The target is an HPt domain-containing protein from Photobacterium.

Target sequence: MINYAAFSESMDNDEDMMSMIVELYSAEHGDDVARIKELYANNDMETLFQTVHSLKGVLLTLCEEQATMQLEAIEVLCKNGNKPAAPMIDQVLVEIEKVNQQVTTLPIAN

Starting nanobody, numbered sequentially rather than by an antibody scheme: EVQLVESGGGVVQPGGSLRLSCAASGFIFSKSVMSWVRQAPGKGPEWVSYIGASRGRTRYADSVKGRFTISRDNSKNTLYLQMNSLRPEDTALYYCAKPAFFEGIIEADLSSQGTLVTVSS

Structure prediction before any mutation:
């Protein structure tokens, strides 16, 4: 989940910029759970790598703490041409869903 | 081709109004966060306002809050900025931008060339 205090501090408490970042996350990554499921089911490891790499970068900007670690592990496997185990994918999707729910309830979501 | 083309700039007196338009093409406008940015002479770019995708949230810089209104018409792929109660300090090059994440950092994926707004006292 997003560490909101760390995110706010990293942005010097600029609520307008933080709000835009969250809106942009929703616009660009709001469908990533479905996208990752499809890419994994189709064994498209190259596109899965690119998707995971992009999502991890954005979640780091949001100061997210759980999905980012799991995405790193998946990213390394994909980069080396290895297929992540299905439990790894299922686990990270749970954490991404938590982020997607969290962004609707953040204080800047007014 | 992917483009942002702005219009509506000009010279107005203090207290006057202008409406800027930004026509978008070549991408899914309704799914994009859109913004207005201004650059006053001799200064760096200043974010003015953003509007979220579809019917998303709007936000304004404190310097324009209550005077400027951002809006969008997704059927026309057009972004607007209604500027009321203009002041000399609003004099700047105004341009529209589509922000995006690149390697975790927000950058302007697209920017228009800009339209000059001059508020002369």
């Amino acid at each position: 989940m997003i560490n909101y205090a760390a995110f706010s501090e990293s942005m010097d408490n600029d609520e307008d910029m933080m709000s835009m970042i969250v809106e942009l996350y929703s616009a660009e990554h709001g469908d990533d759970v479905a996208r990752i499921k499809e890419l994994y089911a189709n064994n498209d490891m190259e596109t899965l790598f690119q998707t995971v790499h992009s999502l991890k970068g954005v979640l780091l900007t949001l100061c997210e703490e759980q999905a980012t670690m799991q995405l790193e592990a998946i990213e390394v496997l994909c980069k080396n041409g290895n297929k992540p185990a299905a439990p790894m994918i299922d686990q990270v999707l749970v954490e991404i869903e938590k982020v997607n729910q969290q962004v609707t309830t953040l204080p800047i979501a007014n | 081709e992917v483009q942002l083309v702005e219009s509506g700039g000009g010279v107005v007196q203090p207290g006057g109004s202008l409406r800027l338009s930004c026509a978008a093409s070549g991408f899914i406008f309704s799914k994009s966060v859109m913004s207005w940015v201004r650059q006053a002479p001799g200064k760096g770019p200043e974010w003015v306002s953003y509007i979220g995708a579809s019917r998303g949230r709007t936000r304004y810089a404190d310097s324009v809050k209550g005077r400027f209104t951002i809006s969008r018409d997704n059927s026309k792929n057009t972004l607007y900025l209604q500027m009321n109660s203009l002041r000399p300090e609003d004099t700047a090059l105004y341009y529209c931008a589509k922000p995006a994440f690149f390697e975790g950092i927000i950058e302007a994926d697209l920017s228009s060339q800009g339209t000059l707004v001059t508020v002369s006292s």

Every structure and every effect on binding described here is a computed prediction, not a measurement.

The first mutant makes the edit Y50->Q in the binder, replacing a tyrosine that hydrogen-bonds to target S19 and lies against S19, M20 and E23. The edit is computed to be unfavorable, so the starting design remains the incumbent. Q50 keeps only the contact with target M20, which suggests that a slim polar chain covers this helix less well than a ring.

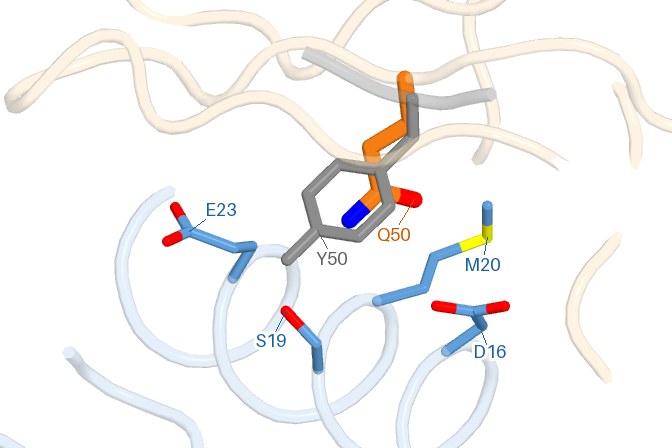
Y50->Q is shown with the old side chain in gray, the new one in orange, and target D16, S19, M20 and E23 in blue. Only one of the repeated predictions is pictured each time, with dashes for its possible hydrogen bonds; the text goes by what most predictions agree on, which may be fewer bonds.

The next mutant combines G52->E, G56->N and A100->V. Binder G52 grazes target E23, A100 grazes target L24 and E28, and G56 has no steady partner. The set is predicted to destabilize the complex severely. No reliable pose emerges, so contacts cannot explain the result, though a new carboxylate beside target E23 is a plausible liability.

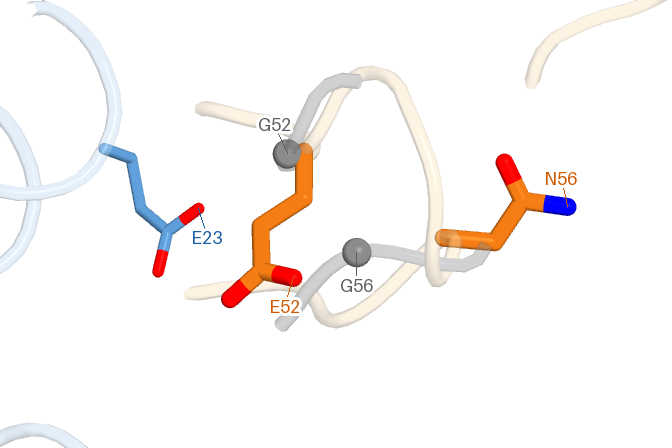
G52->E and G56->N are shown with target E23.

Y50->F and R59->W come as a pair. Binder Y50 lies on target S19, M20 and E23, hydrogen-bonding to S19, while R59 touches target S19, forms a salt bridge with D16 and bonds to the backbone of I108. The pair is computed to be favorable and becomes the incumbent. F50 rests on target M17 and M20, and W59 covers target D16 and M17 and hydrogen-bonds to D14. Binder R57 moves its salt bridge from target E23 to D16. Aromatic faces suit flexible methionine side chains, which may explain the gain, but neither edit can be credited alone.

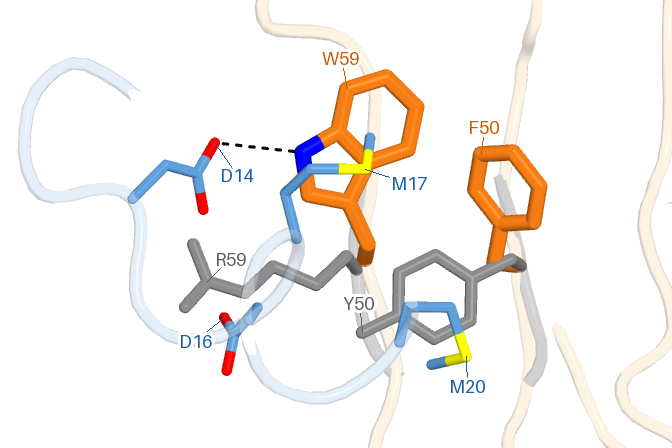
R59->W and Y50->F appear with target D14, D16, M17 and M20, the old binder laid onto the new pose.

G52->A and F101->P change a glycine that skims target M20 and E23 and a phenylalanine that meets target L24, E28 and V58, with a backbone hydrogen bond to E28. This mutant is computed to be strongly unfavorable. It cannot be placed on the target with confidence. Proline removes both the ring and the backbone NH, a likely cost, although crowding at binder position 52 may contribute.

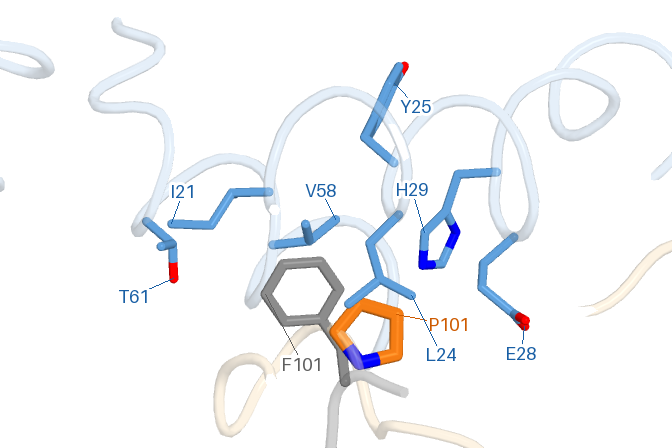
F101->P is shown among target residues including I21, L24, Y25, E28 and V58.

F50->V acts alone on the ring that rests on target M17 and M20. It is predicted to destabilize the complex. V50 reaches only target M20, so being nonpolar is apparently not enough here, and the side chain also needs reach or breadth.

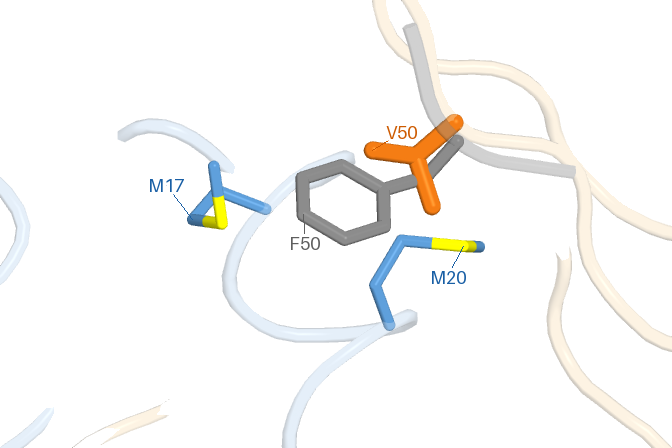
F50->V is shown beside target M17 and M20.

The next edits are V33->P, A100->S and I106->L. In the incumbent, V33 touches target M20, E23 and L24, A100 brushes target E28, and I106 leans on target L24. Together they are predicted to stabilize the complex, and all three carry forward. The pose shifts, placing P33 on target L24 and A27 and L106 on target M17 and M20, while S100 stays peripheral. Binder W47 picks up target M20 and W59 bonds to target S19, although R57 gives up its salt bridge. A better overall fit on the nonpolar face of the helix is the likely reason, with each edit's share unknown.

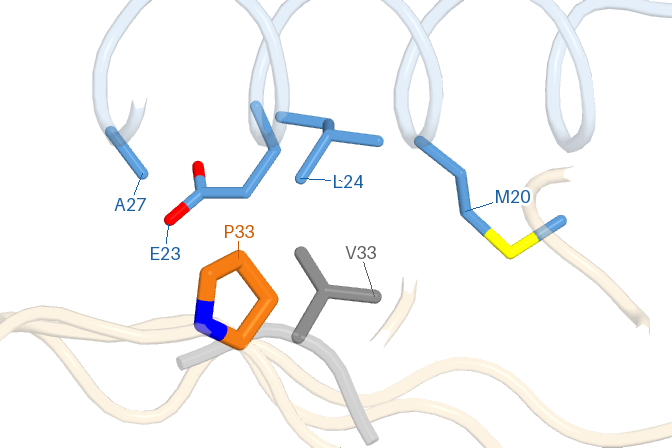
V33->P is shown with target M20, E23, L24 and A27.

A53->N, R55->P and R57->M all fall in the binder's CDR2 loop. The backbone of A53 bonds to target E23, R55 brushes target N110, and R57 lies on target N110 and bonds to the I108 backbone. The combination is computed to be unfavorable. N53 keeps the backbone bond, P55 has no steady contact, and M57 only skims target E23 and N110. Methionine's side chain cannot donate a hydrogen bond, so a looser hold on the target's C-terminal tail may be the cost.

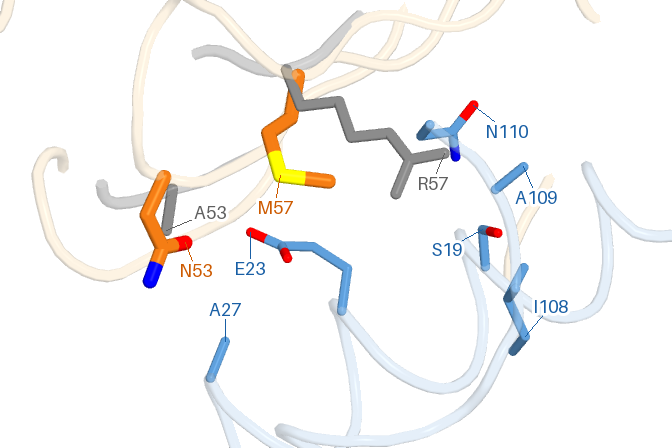
R57->M and A53->N appear with target E23, I108, A109 and N110.

Another mutant joins F50->Y, R57->G and F102->Y. Binder F50 sits on target M20 and E23, R57 holds target I108 and N110, and F102 has no lasting contact. A large destabilization of the complex is predicted. There is no dependable pose to inspect. Losing the arginine could release the tail, and the restored hydroxyl might fit the shifted interface poorly, but both are conjecture.

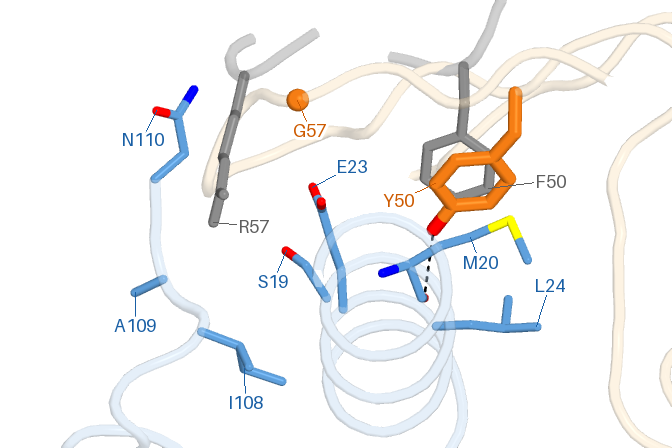
F50->Y and R57->G are shown with target M20, E23, I108 and N110.

P33->M, F50->I and R57->S replace the proline on target L24 and A27, the ring on target M20 and E23, and the arginine on target I108 and N110. The result is computed to be highly unfavorable. The binder settles differently, with M33 on target M20, E23 and L24, I50 on target M17 and M20, and S57 on target M20. Binder W59 leaves target S19 for D14 and M17. The new contacts apparently do not make up for the lost ring and tail contacts.

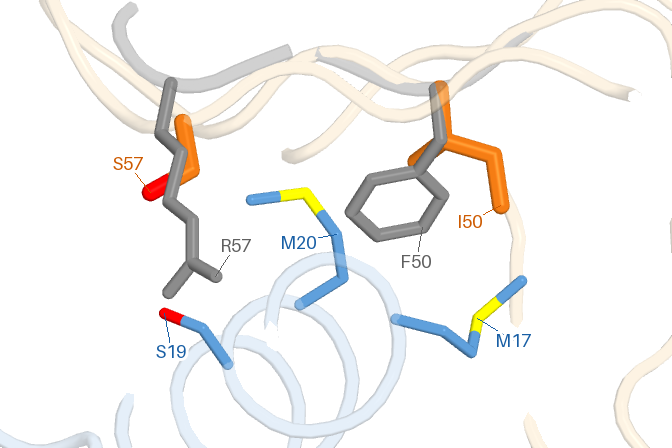
R57->S and F50->I appear with target M17, S19 and M20, the old binder laid onto the new pose.

A53->G and S100->T alter an alanine whose backbone bonds to target E23 and a serine at the fringe of target L24 and E28. The pair is computed to be roughly neutral, and the incumbent stays. G53 and T100 repeat those contacts, as might be expected where side chains contribute little. Elsewhere, gains by binder F50 and F101 may offset losses by I105 and L106.

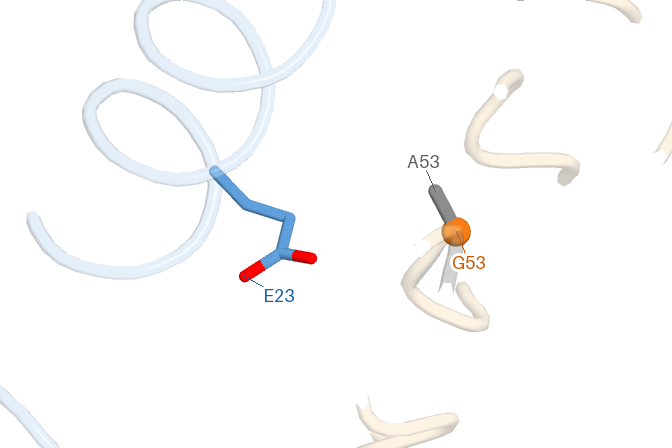
A53->G is shown beside target E23.

I105->P is a single edit in the binder's CDR3 loop, where isoleucine lies across target M17, M20, I21 and L24. It is predicted to stabilize the complex and joins the incumbent. P105 touches the same residues, while binder F50 gains target L24 and F101 gains target T61 and a backbone bond to E28. The bond from binder A53 to target E23 disappears. Proline probably keeps the nonpolar fit while restraining the loop in a shape that seats F101 better.

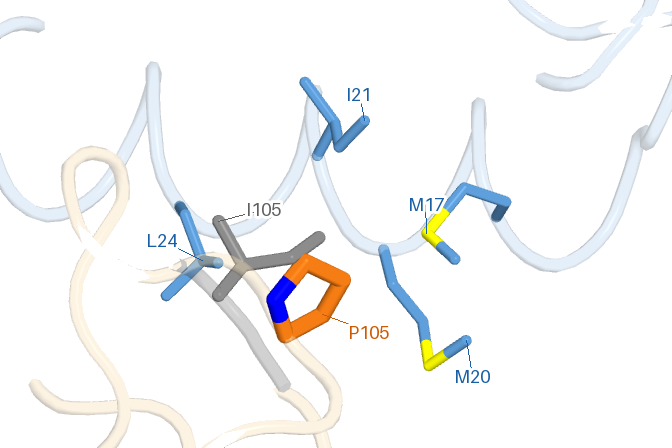
I105->P is shown against target M17, M20, I21 and L24.

F50->I, R57->H and L106->V follow. Binder F50 now spans target M20, E23 and L24, R57 holds target I108 and N110, and L106 covers target M17 and M20. This mutant is predicted to destabilize the complex greatly. I50 retains only target M20, H57 hardly reaches target N110, and V106 has no steady partner. Binder P105 also loses both methionines. The shorter side chains seem to leave the nonpolar patch underfilled.

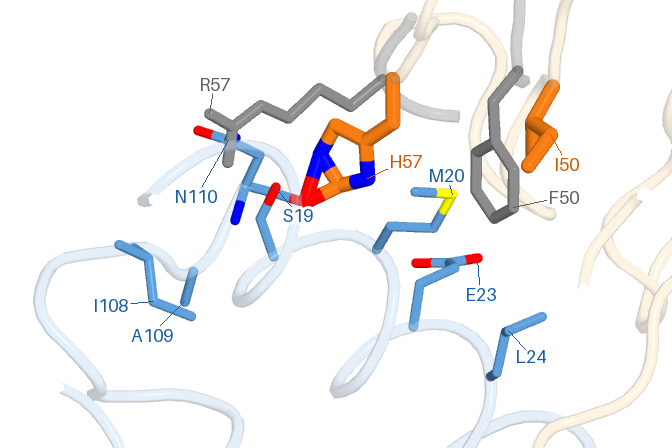
R57->H and F50->I are shown with target M20, E23, L24, I108 and N110.

F50->E, W59->D and P105->N edit three binder residues facing the same helix. F50 meets target M20, E23 and L24; W59 meets target D16, S19, M20 and E23, bonding to S19; and P105 meets target M17, M20, I21 and L24. The change is computed to be very unfavorable. No trustworthy pose results. It probably costs nonpolar surface while bringing negative charge toward target D16 and E23.

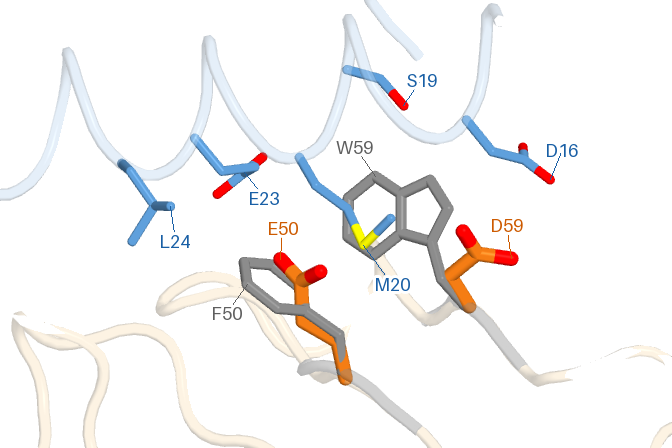
W59->D and F50->E appear with target D16, S19, M20, E23 and L24, the mutant laid onto the incumbent's pose.

The next set is G52->R, R57->K and F101->Y. Binder G52 skims target E23, and R57 holds target I108 and N110. F101 nestles among target I21, L24, Y25, V58, T61 and L62, with its backbone bonded to E28. These edits are predicted to destabilize the complex substantially. R52 forms a salt bridge with target E23, but K57 loses the bond to target I108 and Y101 keeps only target V58 and T61. The largely nonpolar pocket may have no room for a hydroxyl, and the new salt bridge does not rescue the set.

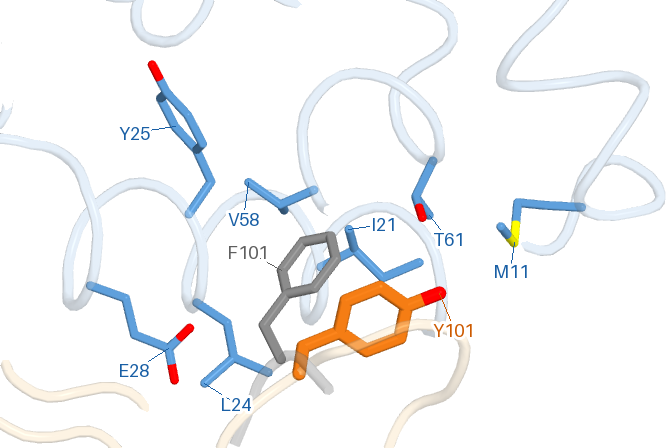
F101->Y is shown among target I21, L24, Y25, E28, V58 and T61.

F50->W and W59->N change neighboring binder rings, the first on target M20, E23 and L24 and the second on target D16, S19, M20 and E23. The pair is computed to be strongly unfavorable. Its placement on the target is too uncertain to read. Tryptophan may be too bulky at position 50, or asparagine too small at 59.

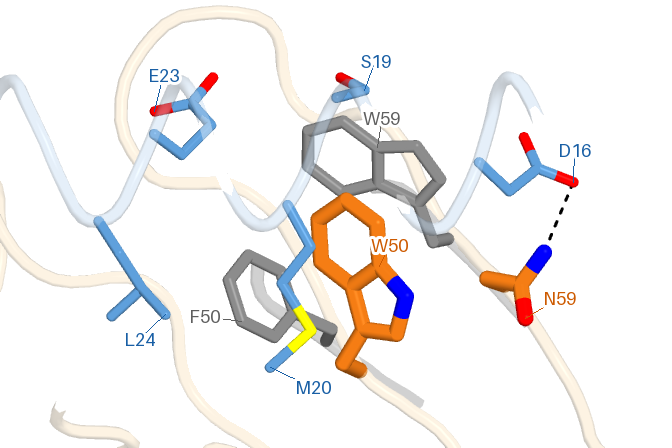
F50->W and W59->N are shown with target D16, S19, M20, E23 and L24.

W59->Y and P105->Q replace the indole that bonds to target S19 and spans D16 to E23, and the proline over target M17, M20, I21 and L24. The prediction is a much less stable complex. In a shifted pose, Y59 touches only target M17, Q105 finds no steady contact, and binder F50 loses target E23 and L24. A smaller ring, a polar residue facing the nonpolar patch, or both could be responsible.

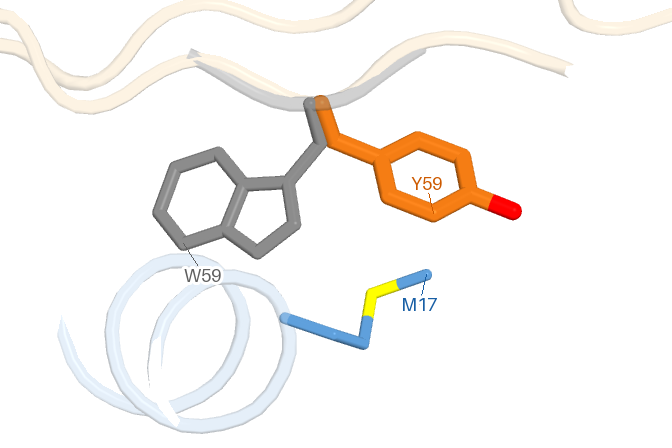
W59->Y appears with target M17, the old binder laid onto the new pose.

R57->Y, S100->G and F101->Y edit the arginine on target I108 and N110, the serine near target L24 and E28, and the ring in the pocket around target Y25 and V58. Together they are computed to be unfavorable by a wide margin. Y57 bonds to the backbone of target N110, and G100 brushes target L24. Y101 bonds to the backbone of target L24 and Y25 but loses I21, T61 and L62. The hydroxyl again seems to unseat the ring, although glycine may also loosen the loop.

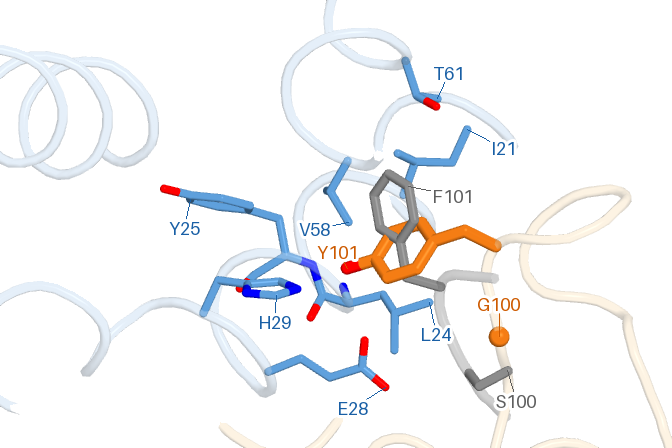
F101->Y and S100->G are shown with target I21, L24, Y25, E28, V58 and T61.

R57->Y on its own replaces the side chain that lies on target N110 and bonds to the I108 backbone. It is predicted to destabilize the complex. Y57 still touches target N110 but lacks the bond, and binder W59 loses its bond to target S19. Arginine's long, hydrogen-donating chain appears to suit the tail better. The penalty is milder than in the preceding mutant, which points to a further cost there from S100->G, F101->Y or both.

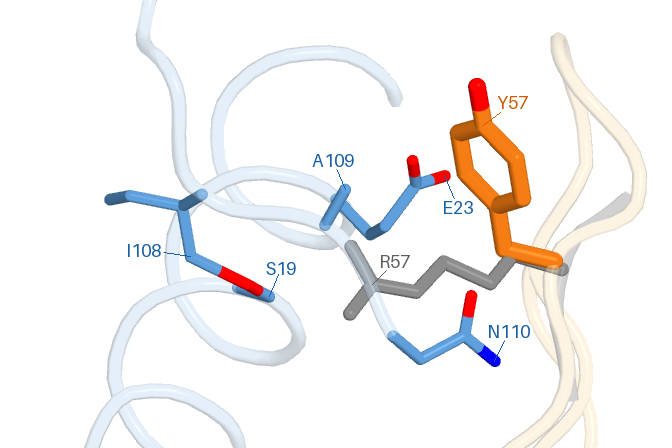
R57->Y is shown with target S19, E23, I108, A109 and N110.

A53->R, W59->Q and S100->W come together. Binder A53 grazes target E23, S100 grazes target L24 and E28, and W59 covers target D16, S19, M20 and E23. The mutant is computed to be highly unfavorable. With no credible pose, the cause stays open between loss of the indole and crowding at two formerly small positions.

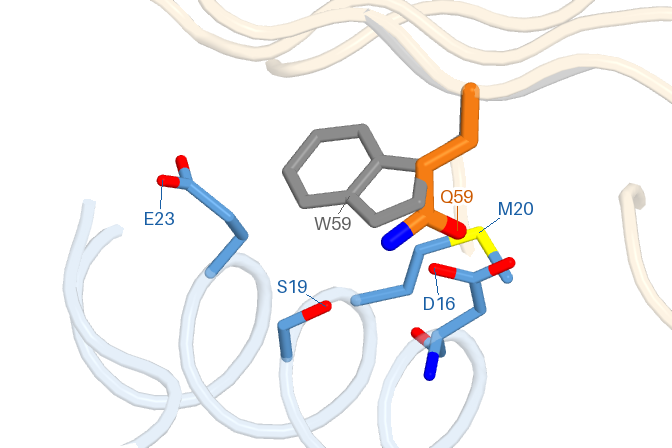
W59->Q appears with target D16, S19, M20 and E23, the mutant laid onto the incumbent's pose.

The best design overall is the incumbent carrying V33->P, Y50->F, R59->W, A100->S, I105->P and I106->L. Its interface is modelled with confidence, and it is predicted to form a far more stable complex than the starting nanobody.

Final sequence: EVQLVESGGGVVQPGGSLRLSCAASGFIFSKSPMSWVRQAPGKGPEWVSFIGASRGRTWYADSVKGRFTISRDNSKNTLYLQMNSLRPEDTALYYCAKPSFFEGPLEADLSSQGTLVTVSS

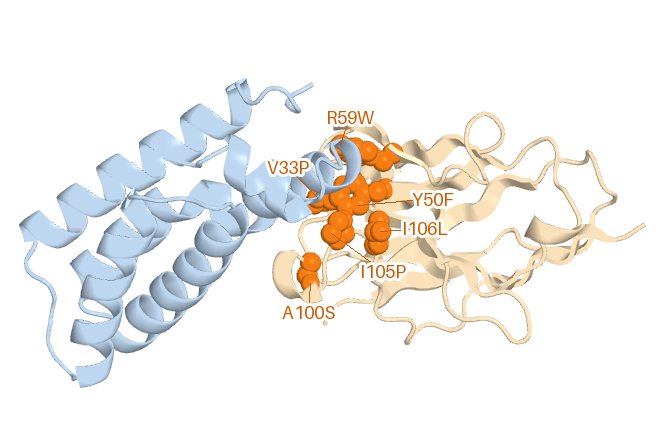
The whole final complex is shown with the target in pale blue, the binder in pale orange, and side chains that differ from the start as orange spheres.

The predictions favor a binder that covers the target's nonpolar helical face, M17, M20, I21 and L24, with rings and well-fitted aliphatic side chains. At binder position 50 they prefer phenylalanine to valine, and tyrosine to glutamine. Beside it they favor W59, whose broad indole lies along the helix and bonds to target S19. F101 fills the pocket lined by target I21, L24, Y25, V58, T61 and L62, and P105, the one gain traced to a single edit, supplies nonpolar contact and probably rigidity. Binder P33, W47, P99 and L106 complete the patch. At the edge, R57 is favored for its reach to the backbone of target I108.

The predictions disfavor shrinking these central side chains, making them polar, or placing acids near target D16 and E23. Every mutant that enlarges binder G52 or replaces W59 or F101 is computed to be much worse, even with tyrosine as the substitute, though those edits always come with others. Salt bridges appear to matter less than nonpolar fit, since the design predicted to bind best has none across its interface.